# Nanobody variants against a SprT-like protein

The target was Protein SprT-like from Lactiplantibacillus plantarum.

Target sequence: MTDLELQQLVATISMHDFHRPFQHRAYFNARLRTTGGRYQLASHDIDINPKMLTDFDEATLIGVIKHELCHYHLHLTKRGYRHRDADFKRLLAQVGGSRYAPAPKQATARPYRYIYECQRCGRRYYRKRRMDTRRYTCGRCQGPIKLV

Starting nanobody, numbered sequentially along the chain: EVQLVESGGGVVQPGRSLRLSCAASGFTFLLYRMHWVRQAPGKGLEWIGNIGIMSNTNYNPSLKSLVTISRDDSTNTLYLQMNSLRAEDTAIYYCARNGDPYNNLGPRDLDFGSWGKGTLVTVSS

Here is the predicted structure of the unmutated complex.
Amino acid sequence: MTDLELQQLVATISMHDFHRPFQHRAYFNARLRTTGGRYQLASHDIDINPKMLTDFDEATLIGVIKHELCHYHLHLTKRGYRHRDADFKRLLAQVGGSRYAPAPKQATARPYRYIYECQRCGRRYYRKRRMDTRRYTCGRCQGPIKLV
Amino acid sequence: EVQLVESGGGVVQPGRSLRLSCAASGFTFLLYRMHWVRQAPGKGLEWIGNIGIMSNTNYNPSLKSLVTISRDDSTNTLYLQMNSLRAEDTAIYYCARNGDPYNNLGPRDLDFGSWGKGTLVTVSS
């Protein structure tokens, strides 16, 4: 991943999860030794430790980017941007810090065994286990679903 | 609306190579892990592999030497390169998106929220 690709990733996450543009620089900084990333108060830039690419999975990299974007957006909107501040804790939880924690890779070779189809809109659902169609409806249109 | 459209299928001779494409729209493609899955006639779904937002790949060990997955985030396109095709590679090939962005852990089962209609590959002399 290049600095340009990192810039694009940070900007995309900012719009997708924070609903605000990222307007400063994002880049890799090999001089970061003890942290995965940094928000710089003076420049408003974000730099990322390149070890996030080599030593960790993508969920960890995303978590670090979201962490720094919390500082960025709260600082620029003059809200509590420090780790102890309630605004920071709330925003980090909202954007999925704990819900996006690193996990086993999705490298499983187990195939889906069941295909369900909404009888109203035609959306398909792929499951490893049977699902109780009496209790569940289509998540898109709430129509009935049936095993295909 | 999420749309995934596979293309590049057809009839090929054994030993040839084939490249499949999957055009994605209706979601932020960059933020999703993408998968290739196939279904041979009369068989269940077989997972081929996936590619993450850092272009890191994971493959079914039985197919690892035969396939290469790539992505182009500027065109929202997923690719499957298949080499040295055999008759047993005859299948409908589907692209699928992870259920959640950012490779989220969701349930342990793979929950692909969106699938294409597939493209048929027939390996026949």
């Amino acid at each position: 991943m290049t600095d340009l690709e990192l810039q694009q990733l940070v900007a995309t996450i900012s719009m997708h999860d924070f609903h605000r543009p990222f307007q400063h620089r994002a880049y890799f900084n090999a001089r970061l030794r003890t942290t995965g990333g940094r928000y710089q108060l003076a420049s408003h830039d974000i730099d990322i430790n390149p070890k996030m690419l080599t030593d960790f999975d993508e969920a960890t990299l995303i978590g670090v980017i979201k962490h720094e974007l919390c500082h960025y957006h709260l600082h620029l909107t003059k809200r509590g941007y420090r780790h102890r501040d309630a605004d920071f804790k709330r925003l980090l939880a909202q954007v999925g810090g704990s819900r996006y924690a690193p996990a086993p890779k999705q490298a499983t070779a187990r195939p889906y065994r069941y295909i369900y189809e909404c009888q109203r809109c035609g959306r398909r659902y792929y499951r490893k286990r049977r699902m109780d169609t009496r209790r569940y409806t289509c998540g898109r249109c709430q129509g009935p679903i049936k095993l295909v | 609306e999420v749309q995934l459209v596979e293309s590049g299928g057809g009839v090929v001779q054994p030993g040839r190579s084939l490249r499949l494409s999957c055009a994605a729209s209706g979601f932020t493609f960059l933020l999703y892990r993408m998968h290739w899955v196939r279904q041979a006639p009369g068989k269940g779904l077989e997972w081929i592999g996936n590619i993450g937002i850092m272009s890191n790949t994971n493959y079914n060990p039985s197919l690892k030497s035969l396939v290469t997955i790539s992505r182009d985030d500027s065109t929202n396109t997923l690719y499957l390169q298949m080499n040295s095709l055999r008759a047993e590679d005859t299948a409908i090939y589907y692209c699928a998106r992870n259920g959640d962005p950012y490779n989220n852990l969701g349930p342990r089962d793979l929950d692909f929220g969106s699938w294409g209609k597939g493209t048929l590959v027939t390996v026949s002399s």

All structures and outcomes here came from computation, not from laboratory measurement.

## Side chains across the three CDRs

Carrying Asn50 to Leu in CDR2, the nanobody was predicted to be a weaker binder than the starting design, the first incumbent. The substitution exchanged a hydrogen-bonding amide for a hydrocarbon of similar size. Neither design could be placed reliably on the target, so no contact explained the loss.

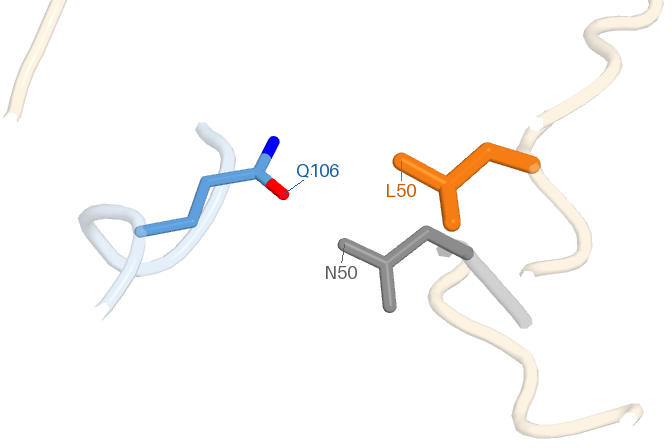
Asn50 to Leu, with the old side chain in gray, the new one in orange and target Gln106 in blue. Only one of the repeated predictions is pictured each time, with dashes for its possible hydrogen bonds; the description keeps to bonds found in a majority of the models.

The variant bearing Ile53 to Arg, also in CDR2, was modelled to engage the target less tightly than the incumbent. A branched hydrophobic side chain became long and positively charged, but both poses were too uncertain to show why that hurt.

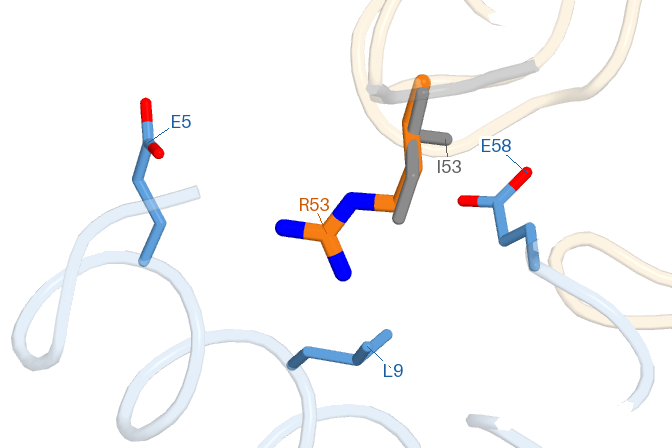
Ile53 to Arg with target Glu5, Leu9 and Glu58, the old binder overlaid on the new pose.

For Leu105 to Trp in CDR3, the predicted call was reduced binding. The indole may have been too bulky, though there was no dependable pose to check this against.

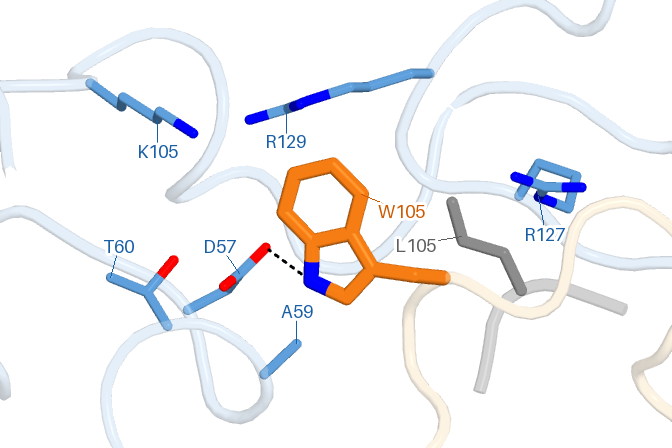
Leu105 to Trp, overlaid, with target Asp57, Ala59, Thr60, Lys105, Arg127 and Arg129.

The computed verdict on Leu31 to Gln in CDR1 was weaker binding. This suggested a preference for a nonpolar side chain there, although the contacts remained unresolved.

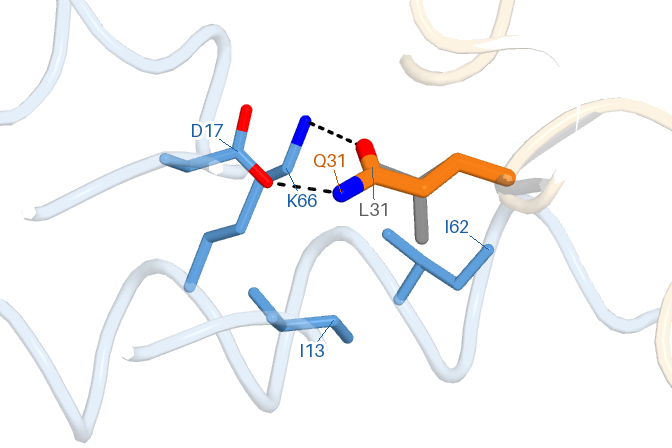
Leu31 to Gln, overlaid, with target Ile13, Asp17, Ile62 and Lys66.

Tyr102 to Phe in CDR3 came out as a predicted loss. Only the ring's hydroxyl was removed, which implied that it was useful, but neither model was firm enough to identify a partner. The starting design remained the incumbent.

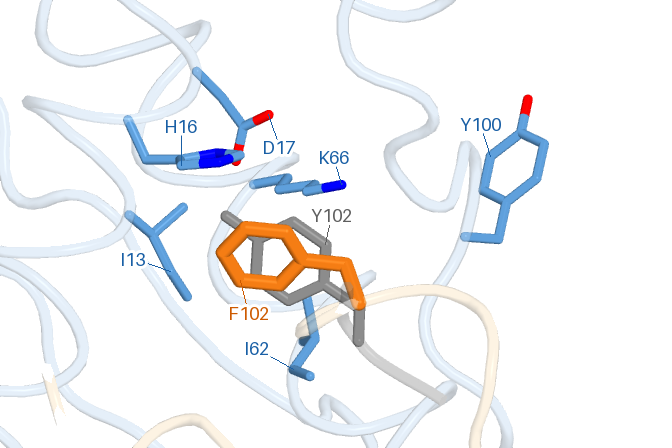
Tyr102 to Phe among target Ile13, His16, Asp17, Ile62, Lys66 and Tyr100.

## CDR1, CDR2 and the helix around target Glu58

With Thr28 to Pro in CDR1 and Met54 to Leu in CDR2, the variant ranked above the incumbent in predicted binding, and both substitutions were carried forward. Unlike its parent, it had a credible pose, in which Pro28 grazed target Thr12 and His16 while Leu54 rested against target Glu58. Proline restricts the backbone and leucine is less flexible than methionine, so either might have steadied its loop. Neither was tested alone.

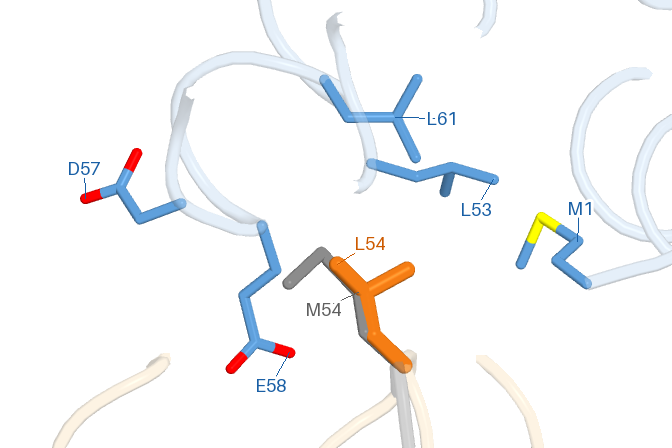
Met54 to Leu, overlaid, with target Met1, Leu53, Asp57, Glu58 and Leu61.

Carrying Arg33 to Ala in CDR1, the nanobody was expected to bind much like the incumbent, which stayed in place. Arg33 had formed a salt bridge with target Glu58, whereas alanine made no lasting contact. The binder adopted a different pose, which may have compensated for the missing charge pair.

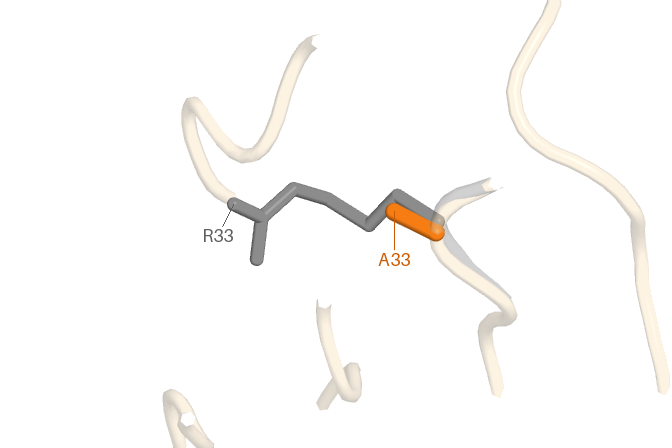
Arg33 to Ala, overlaid, with no target residue near enough to draw.

The variant bearing Leu54 to Ala was modelled to engage the target about as tightly as the incumbent and was not kept. Alanine still touched target Glu58, added a backbone hydrogen bond to it and reached target Leu53. As the pose shifted, binder Ile53 met target Leu9, and binder Tyr102 and Asn103 hydrogen-bonded to target His16 and Glu58, respectively. Leucine's bulk therefore seemed dispensable.

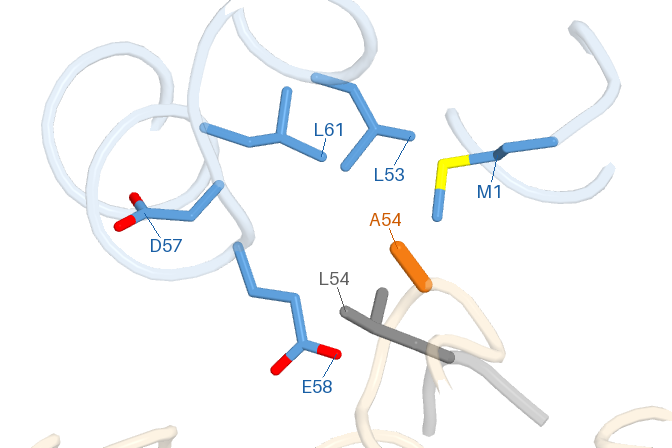
Leu54 to Ala beside target Met1, Leu53, Asp57, Glu58 and Leu61.

For Gly52 to Lys in CDR2, the predicted call was little change in binding, so glycine stayed. Lysine lay against target Glu58, which glycine had only brushed. However, the pose moved, breaking binder Arg33's salt bridge to that glutamate and separating binder Leu30 from target Gln8. The gain and losses may have cancelled.

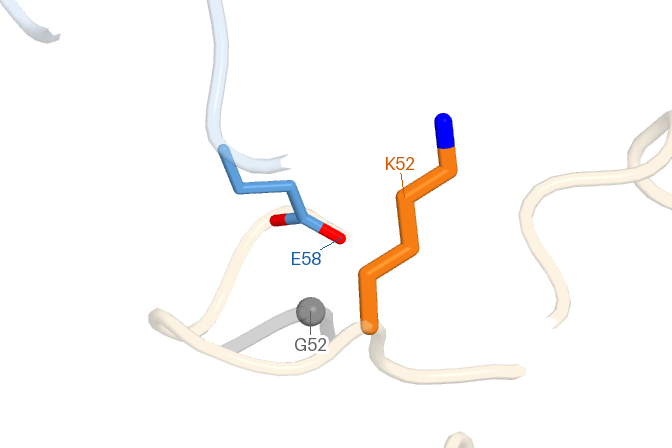
Gly52 to Lys beside target Glu58.

The computed verdict on Ile53 to Leu was essentially unchanged binding, and isoleucine was retained. Both isomers packed against target Glu58 and Ile62 and hydrogen-bonded to Glu58 through the backbone, suggesting that either shape fitted. A shift in pose brought binder His35, Leu45 and Trp47 against target Tyr112, Val148 and Ala109, respectively, without evident benefit.

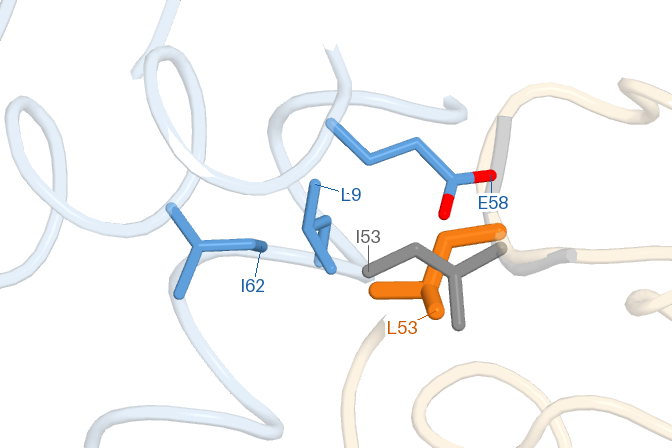
Ile53 to Leu, overlaid, with target Leu9, Glu58 and Ile62.

## CDR3 and its neighbouring loops

Asn103 to Arg in CDR3 registered as a predicted loss against the incumbent. Neither side chain held a consistent target contact. The binder shifted, setting its Leu31, Trp47 and Asn58 against target Ile13, Arg120 and Gln119, respectively, but these additions did not explain the decline.

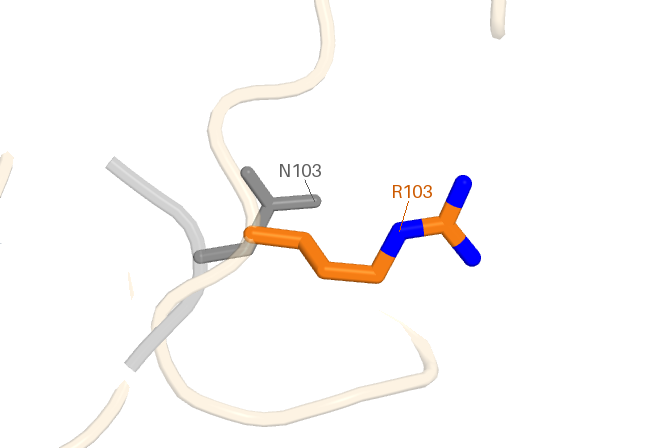
Asn103 to Arg, overlaid, with no target residue within drawing range.

With Arg33 to Gly in CDR1 and Leu110 to Gln in CDR3, the variant ranked alongside the incumbent in predicted binding and was not adopted. The salt bridge to target Glu58 disappeared, and glycine found no stable partner. Gln110 lightly touched target Arg123, where leucine had made no regular contact. As with alanine at position 33, removing the arginine came with a different pose and no net cost.

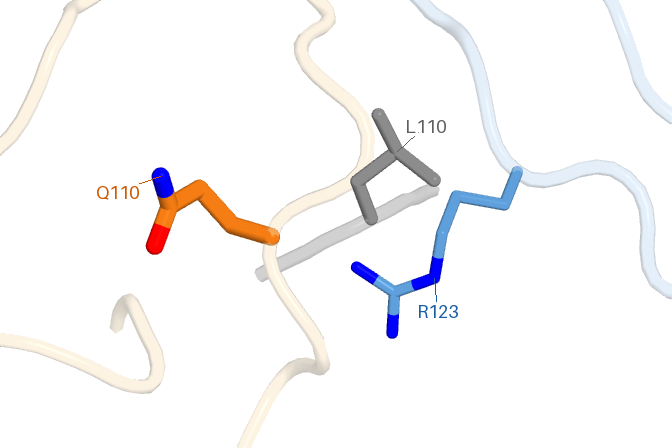
Leu110 to Gln, overlaid, with target Arg123.

Carrying Gly99 to Lys in CDR3, the nanobody was predicted to be a stronger binder and became the incumbent. Glycine had no persistent contact, and lysine sat near target Arg135, a pairing of like charges that would ordinarily repel. The benefit may instead have come from the accompanying shift in pose. Binder Asn50 gained a hydrogen bond to the backbone of target Gly139, while binder Leu54 and Asn104 settled against target Leu53 and Tyr125, respectively.

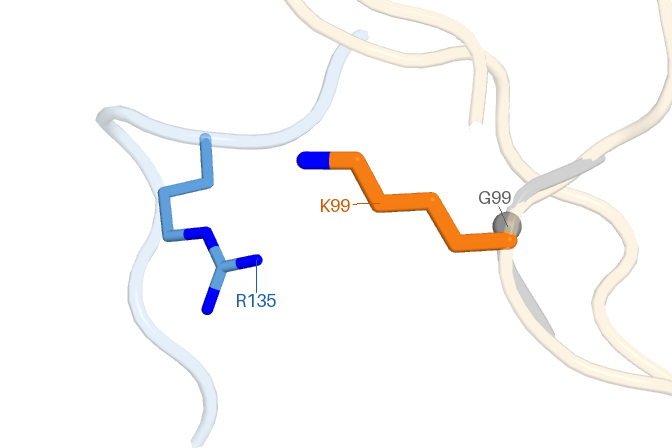
Gly99 to Lys, overlaid, with target Arg135.

The variant bearing Asn56 to Ser in CDR2 and Asn103 to Asp in CDR3 was modelled to bind about as tightly as the incumbent, and neither substitution was kept. Position 56 skimmed target Glu58 in both designs. Asn103 had faint contacts with target Arg127 and Tyr136, whereas aspartate formed a salt bridge with target Arg99 and a backbone hydrogen bond to target Tyr100. Binder Asp100 also paired with that arginine, and binder Asn58 hydrogen-bonded to the backbone of target Gly139. The cost of stripping water from the charges may have offset these bonds.

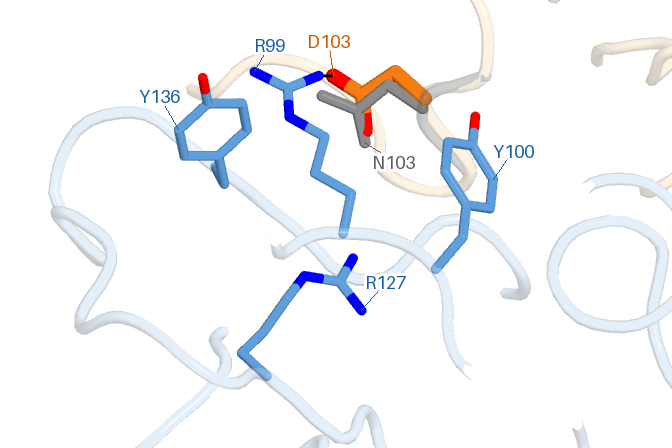
Asn103 to Asp among target Arg99, Tyr100, Arg127 and Tyr136.

## CDR3 at the loop around target Thr137

Gly106 to Met was neutral in predicted binding, leaving the incumbent in place. Methionine preserved glycine's backbone hydrogen bonds to target Thr137 and added packing against target Gln142. Binder Asn58 and Arg108 gained hydrogen bonds to the target backbone at Gly139 and Thr133, respectively. Binder Arg33, however, approached the similarly charged target Arg123, a possible counterweight.

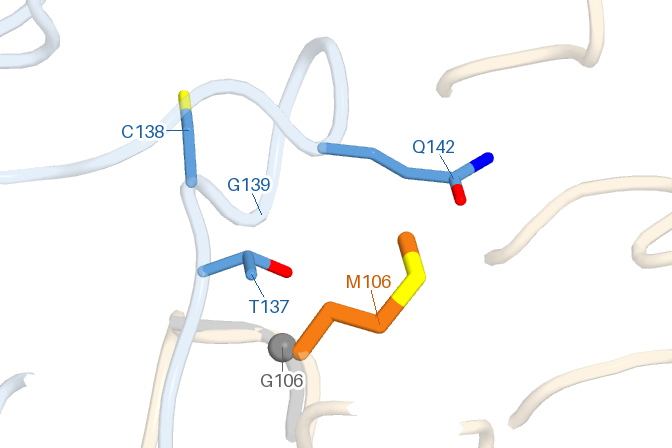
Gly106 to Met beside target Thr137, Cys138, Gly139 and Gln142.

With Gly106 to Leu, the variant ranked slightly above the incumbent in predicted binding and replaced it. Leucine kept the backbone bonds to target Thr137 and lay against both Gly139 and Gln142 in the same loop. Binder Arg108 again bonded to the backbone of target Thr133, while binder Leu105 lost contact with target Ile145. Since methionine had brought no gain, leucine's branched shape may have mattered more than added bulk alone.

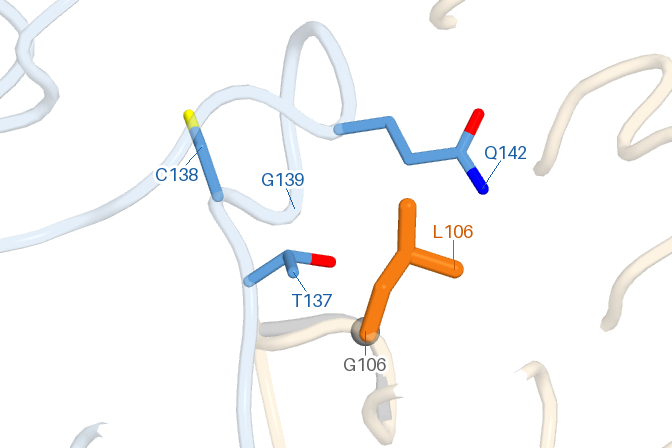
Gly106 to Leu beside target Thr137, Cys138, Gly139 and Gln142.

## The whole interface

The best design combined Thr28 to Pro, Met54 to Leu, Gly99 to Lys and Gly106 to Leu. It ranked far above the start in predicted binding, and its interface was modelled with moderate confidence.

Final sequence: EVQLVESGGGVVQPGRSLRLSCAASGFPFLLYRMHWVRQAPGKGLEWIGNIGILSNTNYNPSLKSLVTISRDDSTNTLYLQMNSLRAEDTAIYYCARNKDPYNNLLPRDLDFGSWGKGTLVTVSS

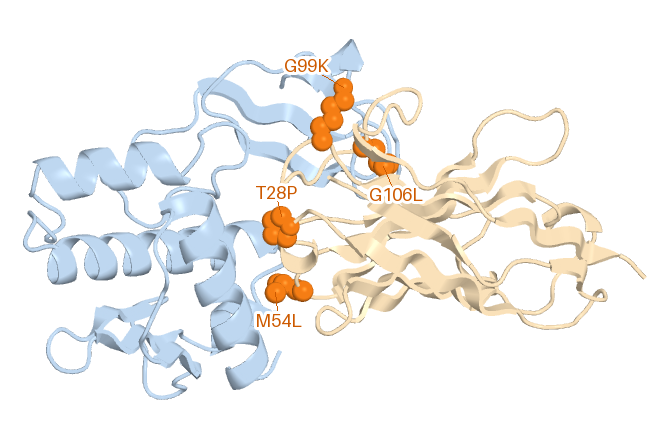
The final complex, with the target in pale blue, the binder in pale orange and side chains differing from the start as orange spheres.

Against the target's helices, the predictions favored nonpolar binder side chains: Leu30 and Leu31 around target Thr12, and isoleucine or leucine at position 53 against target Glu58 and Ile62. Binder Tyr102 packed nearby and hydrogen-bonded to target Asp17, a plausible reason to keep its hydroxyl. Binder position 54 accepted leucine or alanine, and Arg33's salt bridge appeared optional, although the pose changed without it.

Toward the target's C-terminus, the models favored leucine packing supported by hydrogen bonds. Binder Leu105 sat against target Tyr125, Met131 and Tyr136, and binder Leu106 against target Gly139 and Gln142. Binder Asn50 and Arg108 bonded to the target backbone, and binder Asn104 to target Arg127. Lysine was preferred over glycine at binder position 99, perhaps for its effect on the pose.

The predictions argued against arginine at binder position 103. In the starting design, where poses were uncertain, they also disfavored glutamine at 31, leucine at 50, arginine at 53, phenylalanine at 102 and tryptophan at 105.